Engineer: The target is a DUF721 domain-containing protein from Betaproteobacteria: MRGKTQSVTQIIDGATSLSQLQALARDGQNRLQAILPLLPVSMRSLVQSGGVEGDAWCILVPNSAMAAKLRQFLPSLCAHLRTKGWNVQTITVKVINS

The starting antibody Fv, numbered sequentially along each chain, is: VH: QVQLKESGPGLVQPSQTLSLTCTVSGFSLTEYSVNWVRQATGRGLEWMGGVYPDGETDYNSALKSRLTITRDTSKSQVFLKMHSLQSEDTATYYCARIQTIIASGYLGMAAWGQGTTVTVSS VL: DIQMTQSPASLSASLGETVTIECRASEDIDGELAWYQQKPGKSPQLLIYNADNLDTGVPSRFSGSGSGTQYSLKINSLQSEDVASYFCQHFDDLPWTFGGGTKLELK

In silico complex, binder last:
Amino acid sequence: MRGKTQSVTQIIDGATSLSQLQALARDGQNRLQAILPLLPVSMRSLVQSGGVEGDAWCILVPNSAMAAKLRQFLPSLCAHLRTKGWNVQTITVKVINS
Amino acid sequence: QVQLKESGPGLVQPSQTLSLTCTVSGFSLTEYSVNWVRQATGRGLEWMGGVYPDGETDYNSALKSRLTITRDTSKSQVFLKMHSLQSEDTATYYCARIQTIIASGYLGMAAWGQGTTVTVSS
Amino acid sequence: DIQMTQSPASLSASLGETVTIECRASEDIDGELAWYQQKPGKSPQLLIYNADNLDTGVPSRFSGSGSGTQYSLKINSLQSEDVASYFCQHFDDLPWTFGGGTKLELK
Repeated sequence: MRGKTQSVTQIIDGATSLSQLQALARDGQNRLQAILPLLPVSMRSLVQSGGVEGDAWCILVPNSAMAAKLRQFLPSLCAHLRTKGWNVQTITVKVINS
Repeated sequence: QVQLKESGPGLVQPSQTLSLTCTVSGFSLTEYSVNWVRQATGRGLEWMGGVYPDGETDYNSALKSRLTITRDTSKSQVFLKMHSLQSEDTATYYCARIQTIIASGYLGMAAWGQGTTVTVSS
Repeated sequence: DIQMTQSPASLSASLGETVTIECRASEDIDGELAWYQQKPGKSPQLLIYNADNLDTGVPSRFSGSGSGTQYSLKINSLQSEDVASYFCQHFDDLPWTFGGGTKLELK
């Protein structure tokens, strides 16, 4: 049963990695909640947080029409997040298949 | 005071490439998208494509194979390049800014250039 | 592509009349529709956004209505300066197509 040693190492590494992933996901969700009031009501249930990496944040949308609409608002969304204390230079938009 | 002005050649020959410039003032190209729309004489308007504040582009699928839209944000200019012109491409070409209102979902072309007429003639 | 069908293609009316221009989308566009006025020799000008909101400075005799696939532009008490072509445009799926236009003339 070599799994005990490997499991303990995996749990320690996994806890660190999981904690980091959870913090990034929470940050992404907090950003999303901050910008939702700025979006049309019809979009609010359809947009999702993709990921936070440095100065960039990714927003996921269900189709290219939503992406086109969201891209119109990106400068205002970035400005809003900066007034709330985030260091956001770029918001990227990606279409997800679902 | 938001302004857009189209410029380019008035007469081109079939199979040549059209190059148009939209010069904007009163706003930044990183703040608003700019779209190209054309109108054949006495006919409807056709949305051609546009460039977004983040620099991404979208095109009318009917034109995508021969149409490229680019920009130079430091010069406040948007460019249209369309290959393989034919007589059907004779039209007045406009650039227009998309207006947005946060939370209402407003989209509309609220500011238009005066247009530039392009004639494709052999 | 979403097709926008405008009717009528042309319309003659007298001063003071109320006129209605129709626009039908081939798919539900959820009210994402704009109306434009184009006077002879001029660029289009935005009249109505989101189907029923007047743009700033547009006279209140203009109104828009509709939902789903059916939309209308109404001009109450027609004035001589309303002689123009009128176009609808949707902002749903790309491409953002226009209707074929309605040319309004005085009798």

Analyst: All structures and binding outcomes here are computed predictions, not measurements.

Engineer: What does heavy-chain Asp54Leu do?

Analyst: Asp54 forms a salt bridge with target Arg71 and lies against target Leu74. Predicted affinity is about the same, so the starting design stays. Leucine keeps only the Leu74 contact, but heavy-chain Glu56 now pairs with Arg71, which may compensate. Light-chain Asp92 also loses its salt bridge to target Lys69.

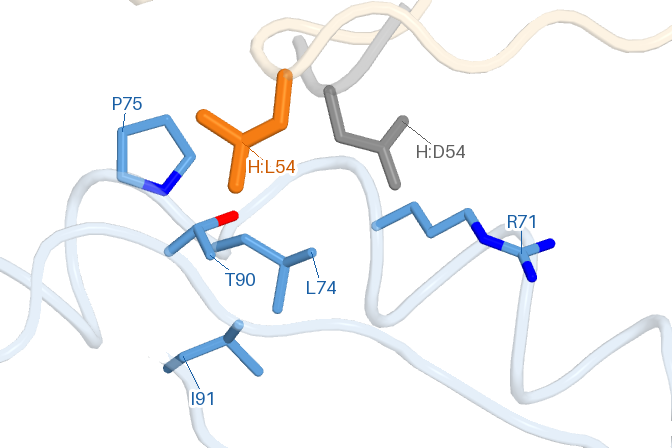
Heavy-chain Asp54Leu near target Arg71 and Leu74, with the old side chain gray, the new one orange and target residues blue. In every panel, a dashed line is a polar contact in that particular model; the text follows the consensus of the predictions, so the two can differ.

Engineer: And heavy-chain Ile102Leu?

Analyst: Ile102 sits against target Leu38, Phe73 and Ser76. The candidate ranks better and becomes the best design so far. Leucine touches the same residues, so its different branching presumably suits this largely hydrophobic patch.

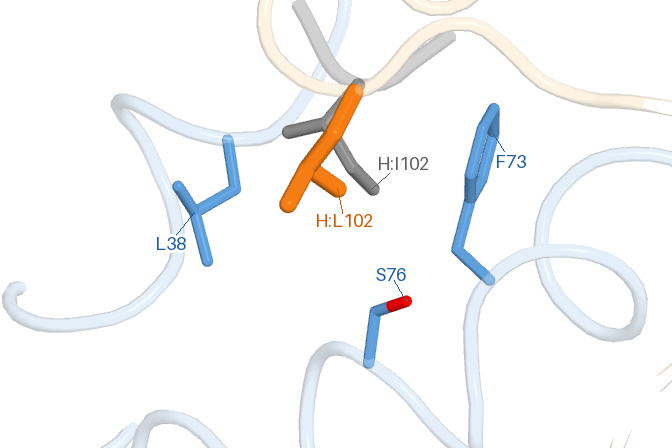
Heavy-chain Ile102Leu beside target Leu38, Phe73 and Ser76.

Engineer: What about heavy-chain Tyr52Ser + Asp54Gln + Glu56Gln?

Analyst: All three original CDR-H2 residues contact target Arg71, and Tyr52 also covers target Ala68 and Gln72. Predicted affinity falls sharply, and the mutations are dropped. The antibody shifts, bringing these positions to target Thr16 and Ser17. Losing the ring and both negative charges together probably removes its hold around Arg71.

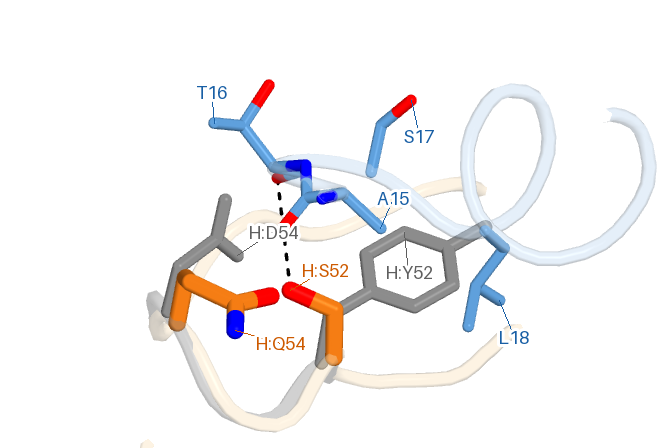
Heavy-chain Tyr52Ser + Asp54Gln near target Thr16 and Ser17, with the old binder laid onto the new pose.

Engineer: How does heavy-chain Asp58Gly + Ala103Thr + Leu107Ile fare?

Analyst: Asp58 grazes target Ala68, Ala103 shares a backbone-to-backbone hydrogen bond with target Leu38, and Leu107 rests on target Gln72. The set is predicted to be harmless but no help, and is not kept. Positions 58 and 103 disengage, while Ile107 reaches target Lys69, Gln72 and Phe73, so gains may offset losses.

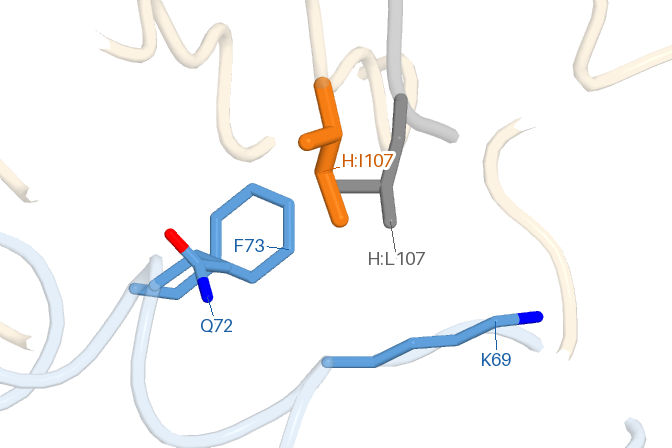
Heavy-chain Leu107Ile with target Lys69, Gln72 and Phe73.

Engineer: What happens with heavy-chain Ser33Lys + light-chain Asp93Lys?

Analyst: Ser33 hydrogen-bonds to target Gln72, and Asp93 touches target Ala65. By the model, this candidate is far less likely to bind, and it is discarded. No reliable pose emerges. Two long, positive side chains may crowd the interface or be repelled by target Lys69 and Arg71.

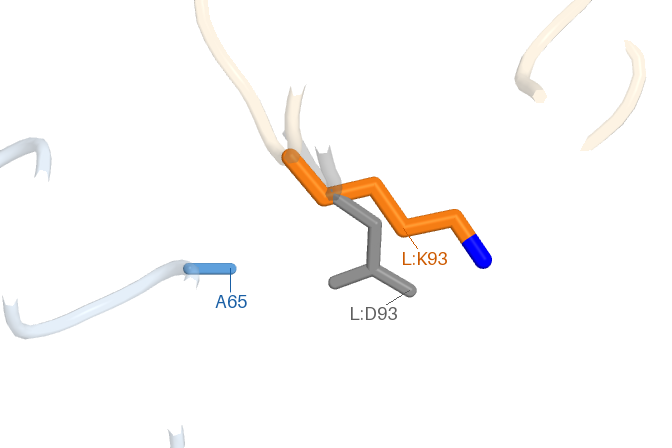
Light-chain Asp93Lys beside target Ala65.

Engineer: And heavy-chain Thr100Trp + light-chain Asp92Glu?

Analyst: Thr100 contacts target Gln72 and Phe73, while Asp92 makes a salt bridge with target Lys69. Predicted affinity rises, and both mutations carry forward. Trp100 meets the same partners, perhaps covering them more fully, and Glu92 bonds to Lys69 through its own backbone. Heavy-chain Tyr106 replaces heavy-chain Leu107 against Gln72. Neither mutation can be credited alone.

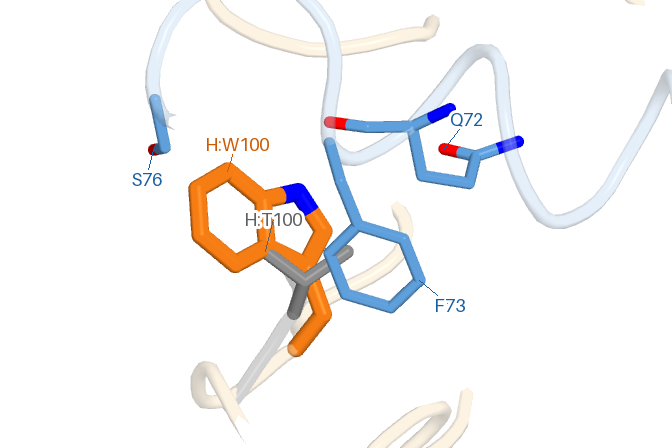
Heavy-chain Thr100Trp with target Gln72, Phe73 and Ser76.

Engineer: What of heavy-chain Ala103Val + Tyr106Glu + light-chain Glu92His?

Analyst: The backbones of Ala103 and Glu92 bond to target Leu38 and Lys69 respectively, and Tyr106 leans on target Gln72. This ranks better and is now the best design so far. Both bonds survive, and Val103 also nestles against Leu38, a hydrophobic contact that may contribute. Glu106 makes no lasting contact, and heavy-chain Leu107 returns to Gln72.

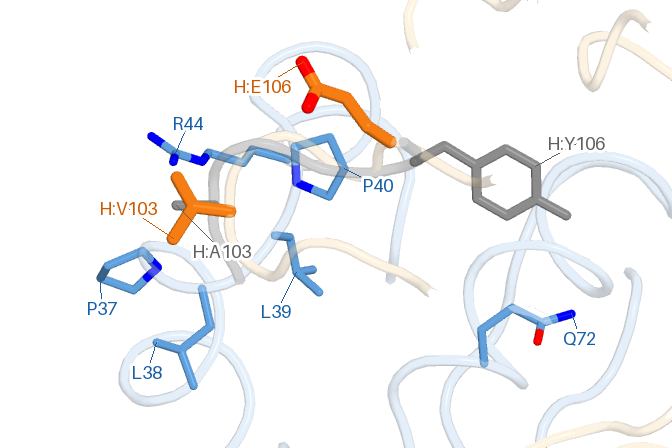
Heavy-chain Ala103Val + Tyr106Glu with target Leu38, Pro40 and Gln72.

Engineer: How about heavy-chain Trp100His + light-chain Asp93Leu?

Analyst: Trp100 spans target Gln72, Phe73 and Ser76 and hydrogen-bonds to the Gln72 backbone; Asp93 touches target Ala65. The pair is predicted to be harmful and is left out. Histidine keeps the bond but loses Ser76, and Leu93 only brushes Ala65. Either mutation could be responsible.

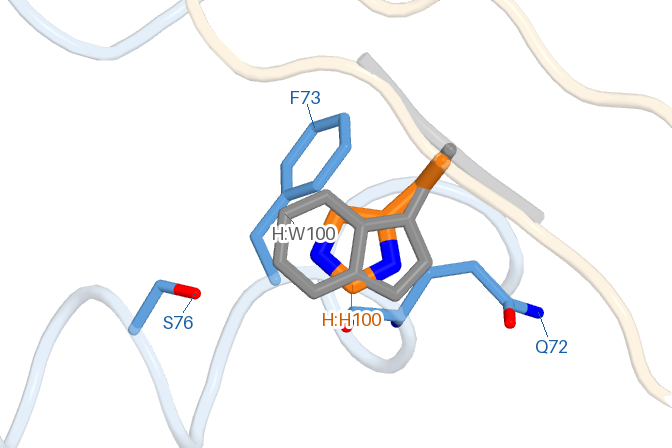
Heavy-chain Trp100His beside target Gln72, Phe73 and Ser76.

Engineer: And heavy-chain Trp100Ala + Ile101Arg + Leu107Ile?

Analyst: Trp100 has those same contacts, Ile101 grazes target Phe73, and Leu107 rests on target Gln72. Together the mutations are predicted to stabilize the complex, and all are kept. Ala100 still touches Gln72 and Phe73, so the large ring and its hydrogen bond appear dispensable in this combination. Ile107 moves to target Lys69, while Arg101 stays marginal. These contacts do not clearly explain the gain.

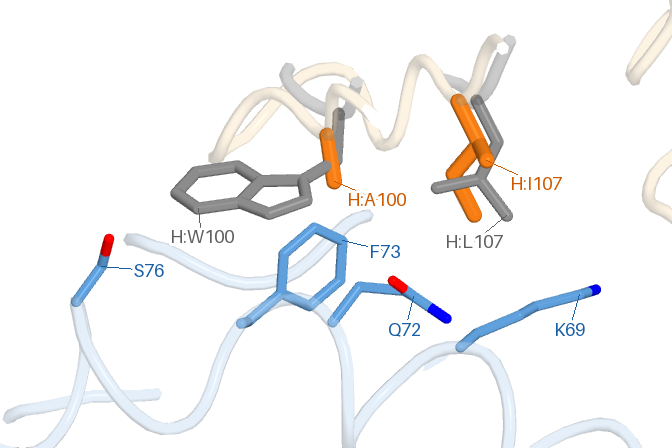
Heavy-chain Trp100Ala + Leu107Ile with target Lys69, Gln72 and Phe73.

Engineer: What does light-chain His92Glu + Leu94Phe + Trp96Tyr do?

Analyst: The His92 backbone bonds to target Lys69, Leu94 lies on target Ala68, and Trp96 skims target Ala68 and Gln72. Predicted affinity falls, so none is adopted. Glu92 gains a salt bridge to Lys69 and Phe94 adds target Ser64, while Tyr96 loses the faint Gln72 contact. The cause is unclear, but added contacts evidently guarantee nothing.

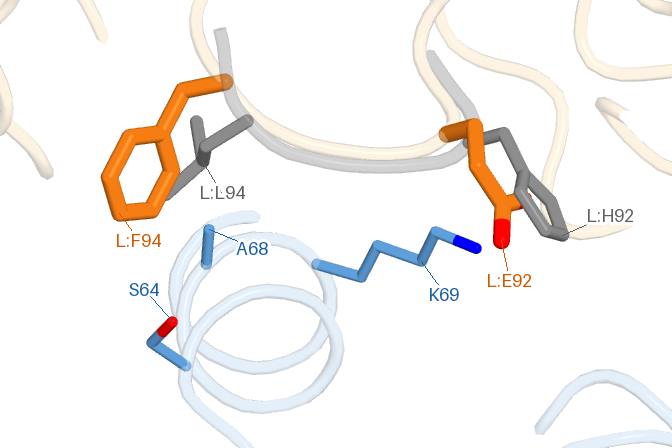
Light-chain His92Glu + Leu94Phe with target Ser64, Ala68 and Lys69.

Engineer: What about heavy-chain Leu102Ile + Glu106Tyr?

Analyst: Leu102 contacts target Leu38, Phe73 and Ser76, while Glu106 has no steady partner. Restoring both starting residues ranks worse, so Leu102 and Glu106 stay. Ile102 keeps the same neighbors, and Tyr106 hardly reaches Phe73. This fits the earlier preference for leucine, though position 106 may also matter.

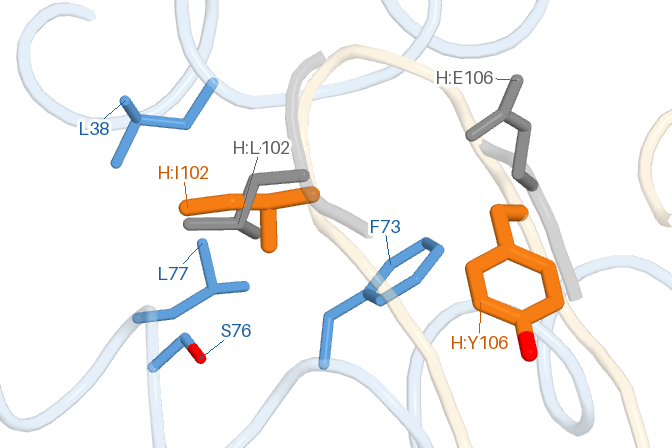
Heavy-chain Leu102Ile + Glu106Tyr near target Leu38, Phe73 and Ser76.

Engineer: And heavy-chain Arg101Asp?

Analyst: Arg101 only brushes target Phe73. The mutation is predicted to destabilize the complex greatly and is rejected. Aspartate is just as peripheral, but heavy-chain Val103 loses both its bond and its packing with target Leu38, despite contacts gained elsewhere. Charge reversal may reshape CDR-H3, suggesting that position 101 acts indirectly.

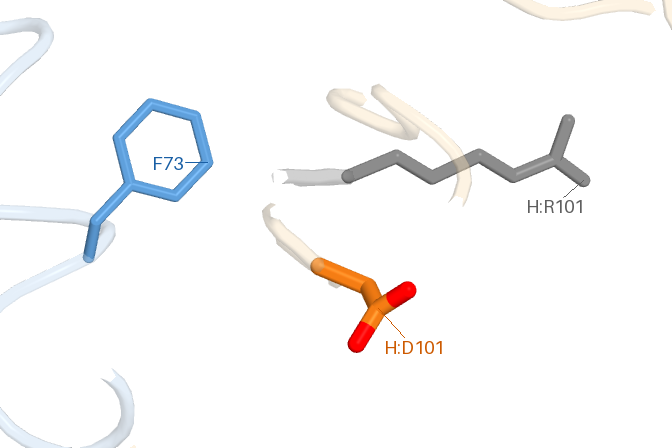
Heavy-chain Arg101Asp beside target Phe73.

Engineer: How does heavy-chain Tyr52Leu + light-chain Glu32Leu + Phe91Arg fare?

Analyst: Tyr52 covers target Ala68, Arg71 and Gln72. Glu32 forms a salt bridge with target Lys69, which light-chain Phe91 grazes. The candidate ranks far worse and is set aside. Leu52 misses Gln72, the salt bridge disappears, and nearby packing loosens, although the Arg91 backbone bonds to Lys69. Removing an acid and adding a base beside that lysine is plausibly costly, as is losing the ring.

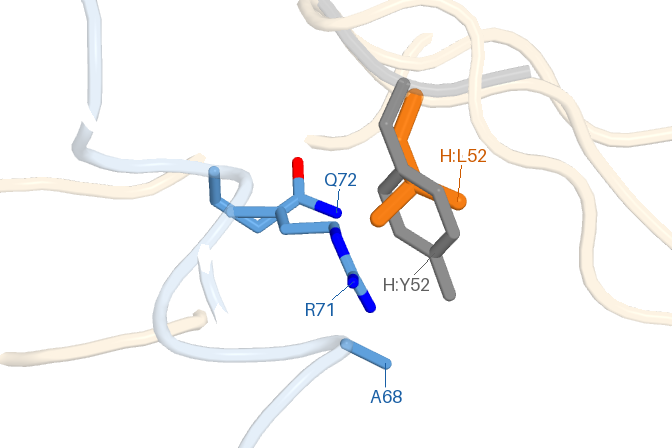
Heavy-chain Tyr52Leu with target Ala68, Arg71 and Gln72.

Engineer: What happens with heavy-chain Tyr52Trp + Asp54Asn + Glu56Leu?

Analyst: The original residues surround target Arg71, with Asp54 supplying the salt bridge. Predicted affinity falls steeply, and the best design so far stands. The model finds no dependable pose. Unlike Asp54Leu alone, this leaves neither acid to pair with Arg71, and tryptophan may also be too bulky.

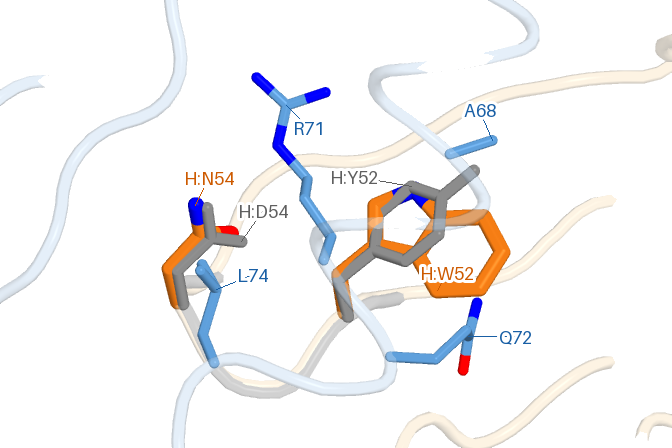
Heavy-chain Tyr52Trp + Asp54Asn laid onto the earlier design's pose, near target Ala68, Arg71 and Gln72.

Engineer: And heavy-chain Ser33Tyr + Pro53Gln + light-chain Trp96Gly?

Analyst: Ser33 bonds to target Gln72, Pro53 rests on target Pro75, and Trp96 skims target Ala68 and Gln72. Binding is much less likely, by the model, so these are dropped. The pose is too uncertain to read contacts from. Tyrosine, like lysine earlier, may not fit at position 33, but neither is tested alone.

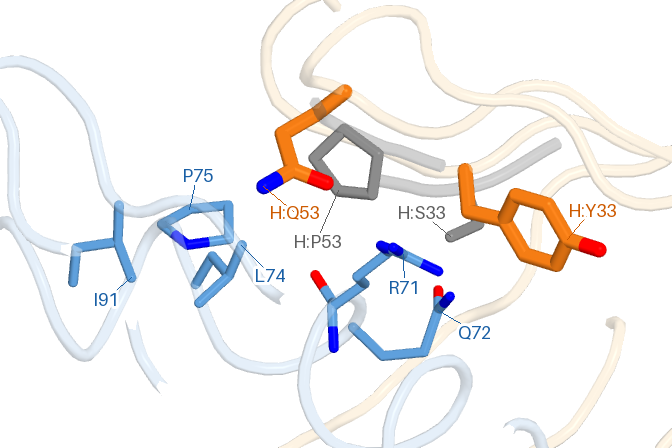
Heavy-chain Ser33Tyr + Pro53Gln near target Arg71, Gln72 and Pro75.

Engineer: What about heavy-chain Arg101His + Leu102His + Val103Phe?

Analyst: Arg101 brushes target Phe73, Leu102 contacts target Leu38, Phe73 and Ser76, and Val103 holds Leu38. The set is predicted to be harmful and is not kept. His101 stays marginal, His102 loses Ser76, and Phe103 retains only the backbone bond. This patch may prefer aliphatic side chains to rings.

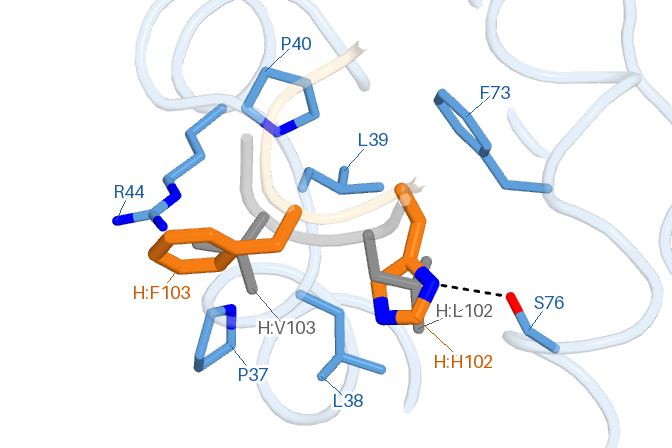
Heavy-chain Leu102His + Val103Phe with target Leu38, Phe73 and Ser76.

Engineer: Which design is best overall?

Analyst: The one carrying heavy-chain Thr100Ala + Ile101Arg + Ile102Leu + Ala103Val + Tyr106Glu + Leu107Ile and light-chain Asp92His. It ranks far better than the start, with a confidently predicted interface. Its sequence is: VH: QVQLKESGPGLVQPSQTLSLTCTVSGFSLTEYSVNWVRQATGRGLEWMGGVYPDGETDYNSALKSRLTITRDTSKSQVFLKMHSLQSEDTATYYCARIQARLVSGEIGMAAWGQGTTVTVSS VL: DIQMTQSPASLSASLGETVTIECRASEDIDGELAWYQQKPGKSPQLLIYNADNLDTGVPSRFSGSGSGTQYSLKINSLQSEDVASYFCQHFHDLPWTFGGGTKLELK

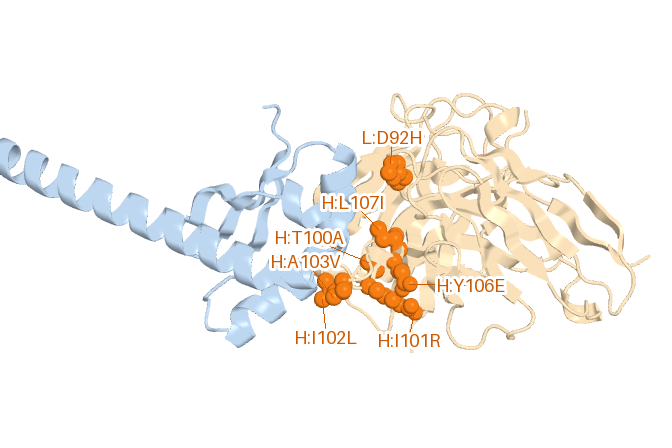
The final complex, with the target pale blue, the binder pale orange and side chains that differ from the start as orange spheres.

Engineer: What does this target want from a binder?

Analyst: The predictions favor aliphatic residues against target Leu38 and Phe73. Heavy-chain Leu102 is the only gain isolated by a single mutation, and neighboring Val103 combines packing with a backbone bond. Heavy-chain position 100 can be small, at least alongside Arg101 and Ile107.

They also favor keeping acids by the target's basic helix: heavy-chain Asp54 and Glu56 at target Arg71, and light-chain Glu32 at target Lys69, which light-chain His92 holds through its backbone. Heavy-chain Tyr52 and the small, polar Ser33 engage target Gln72, and heavy-chain Pro53 meets target Pro75. Support for these comes mostly from combined mutations.

The predictions disfavor aspartate at heavy-chain 101, and combinations that put bulk at heavy-chain 33, put rings at heavy-chain 102 and 103, or replace Tyr52 along with the acids facing the target's positive charges.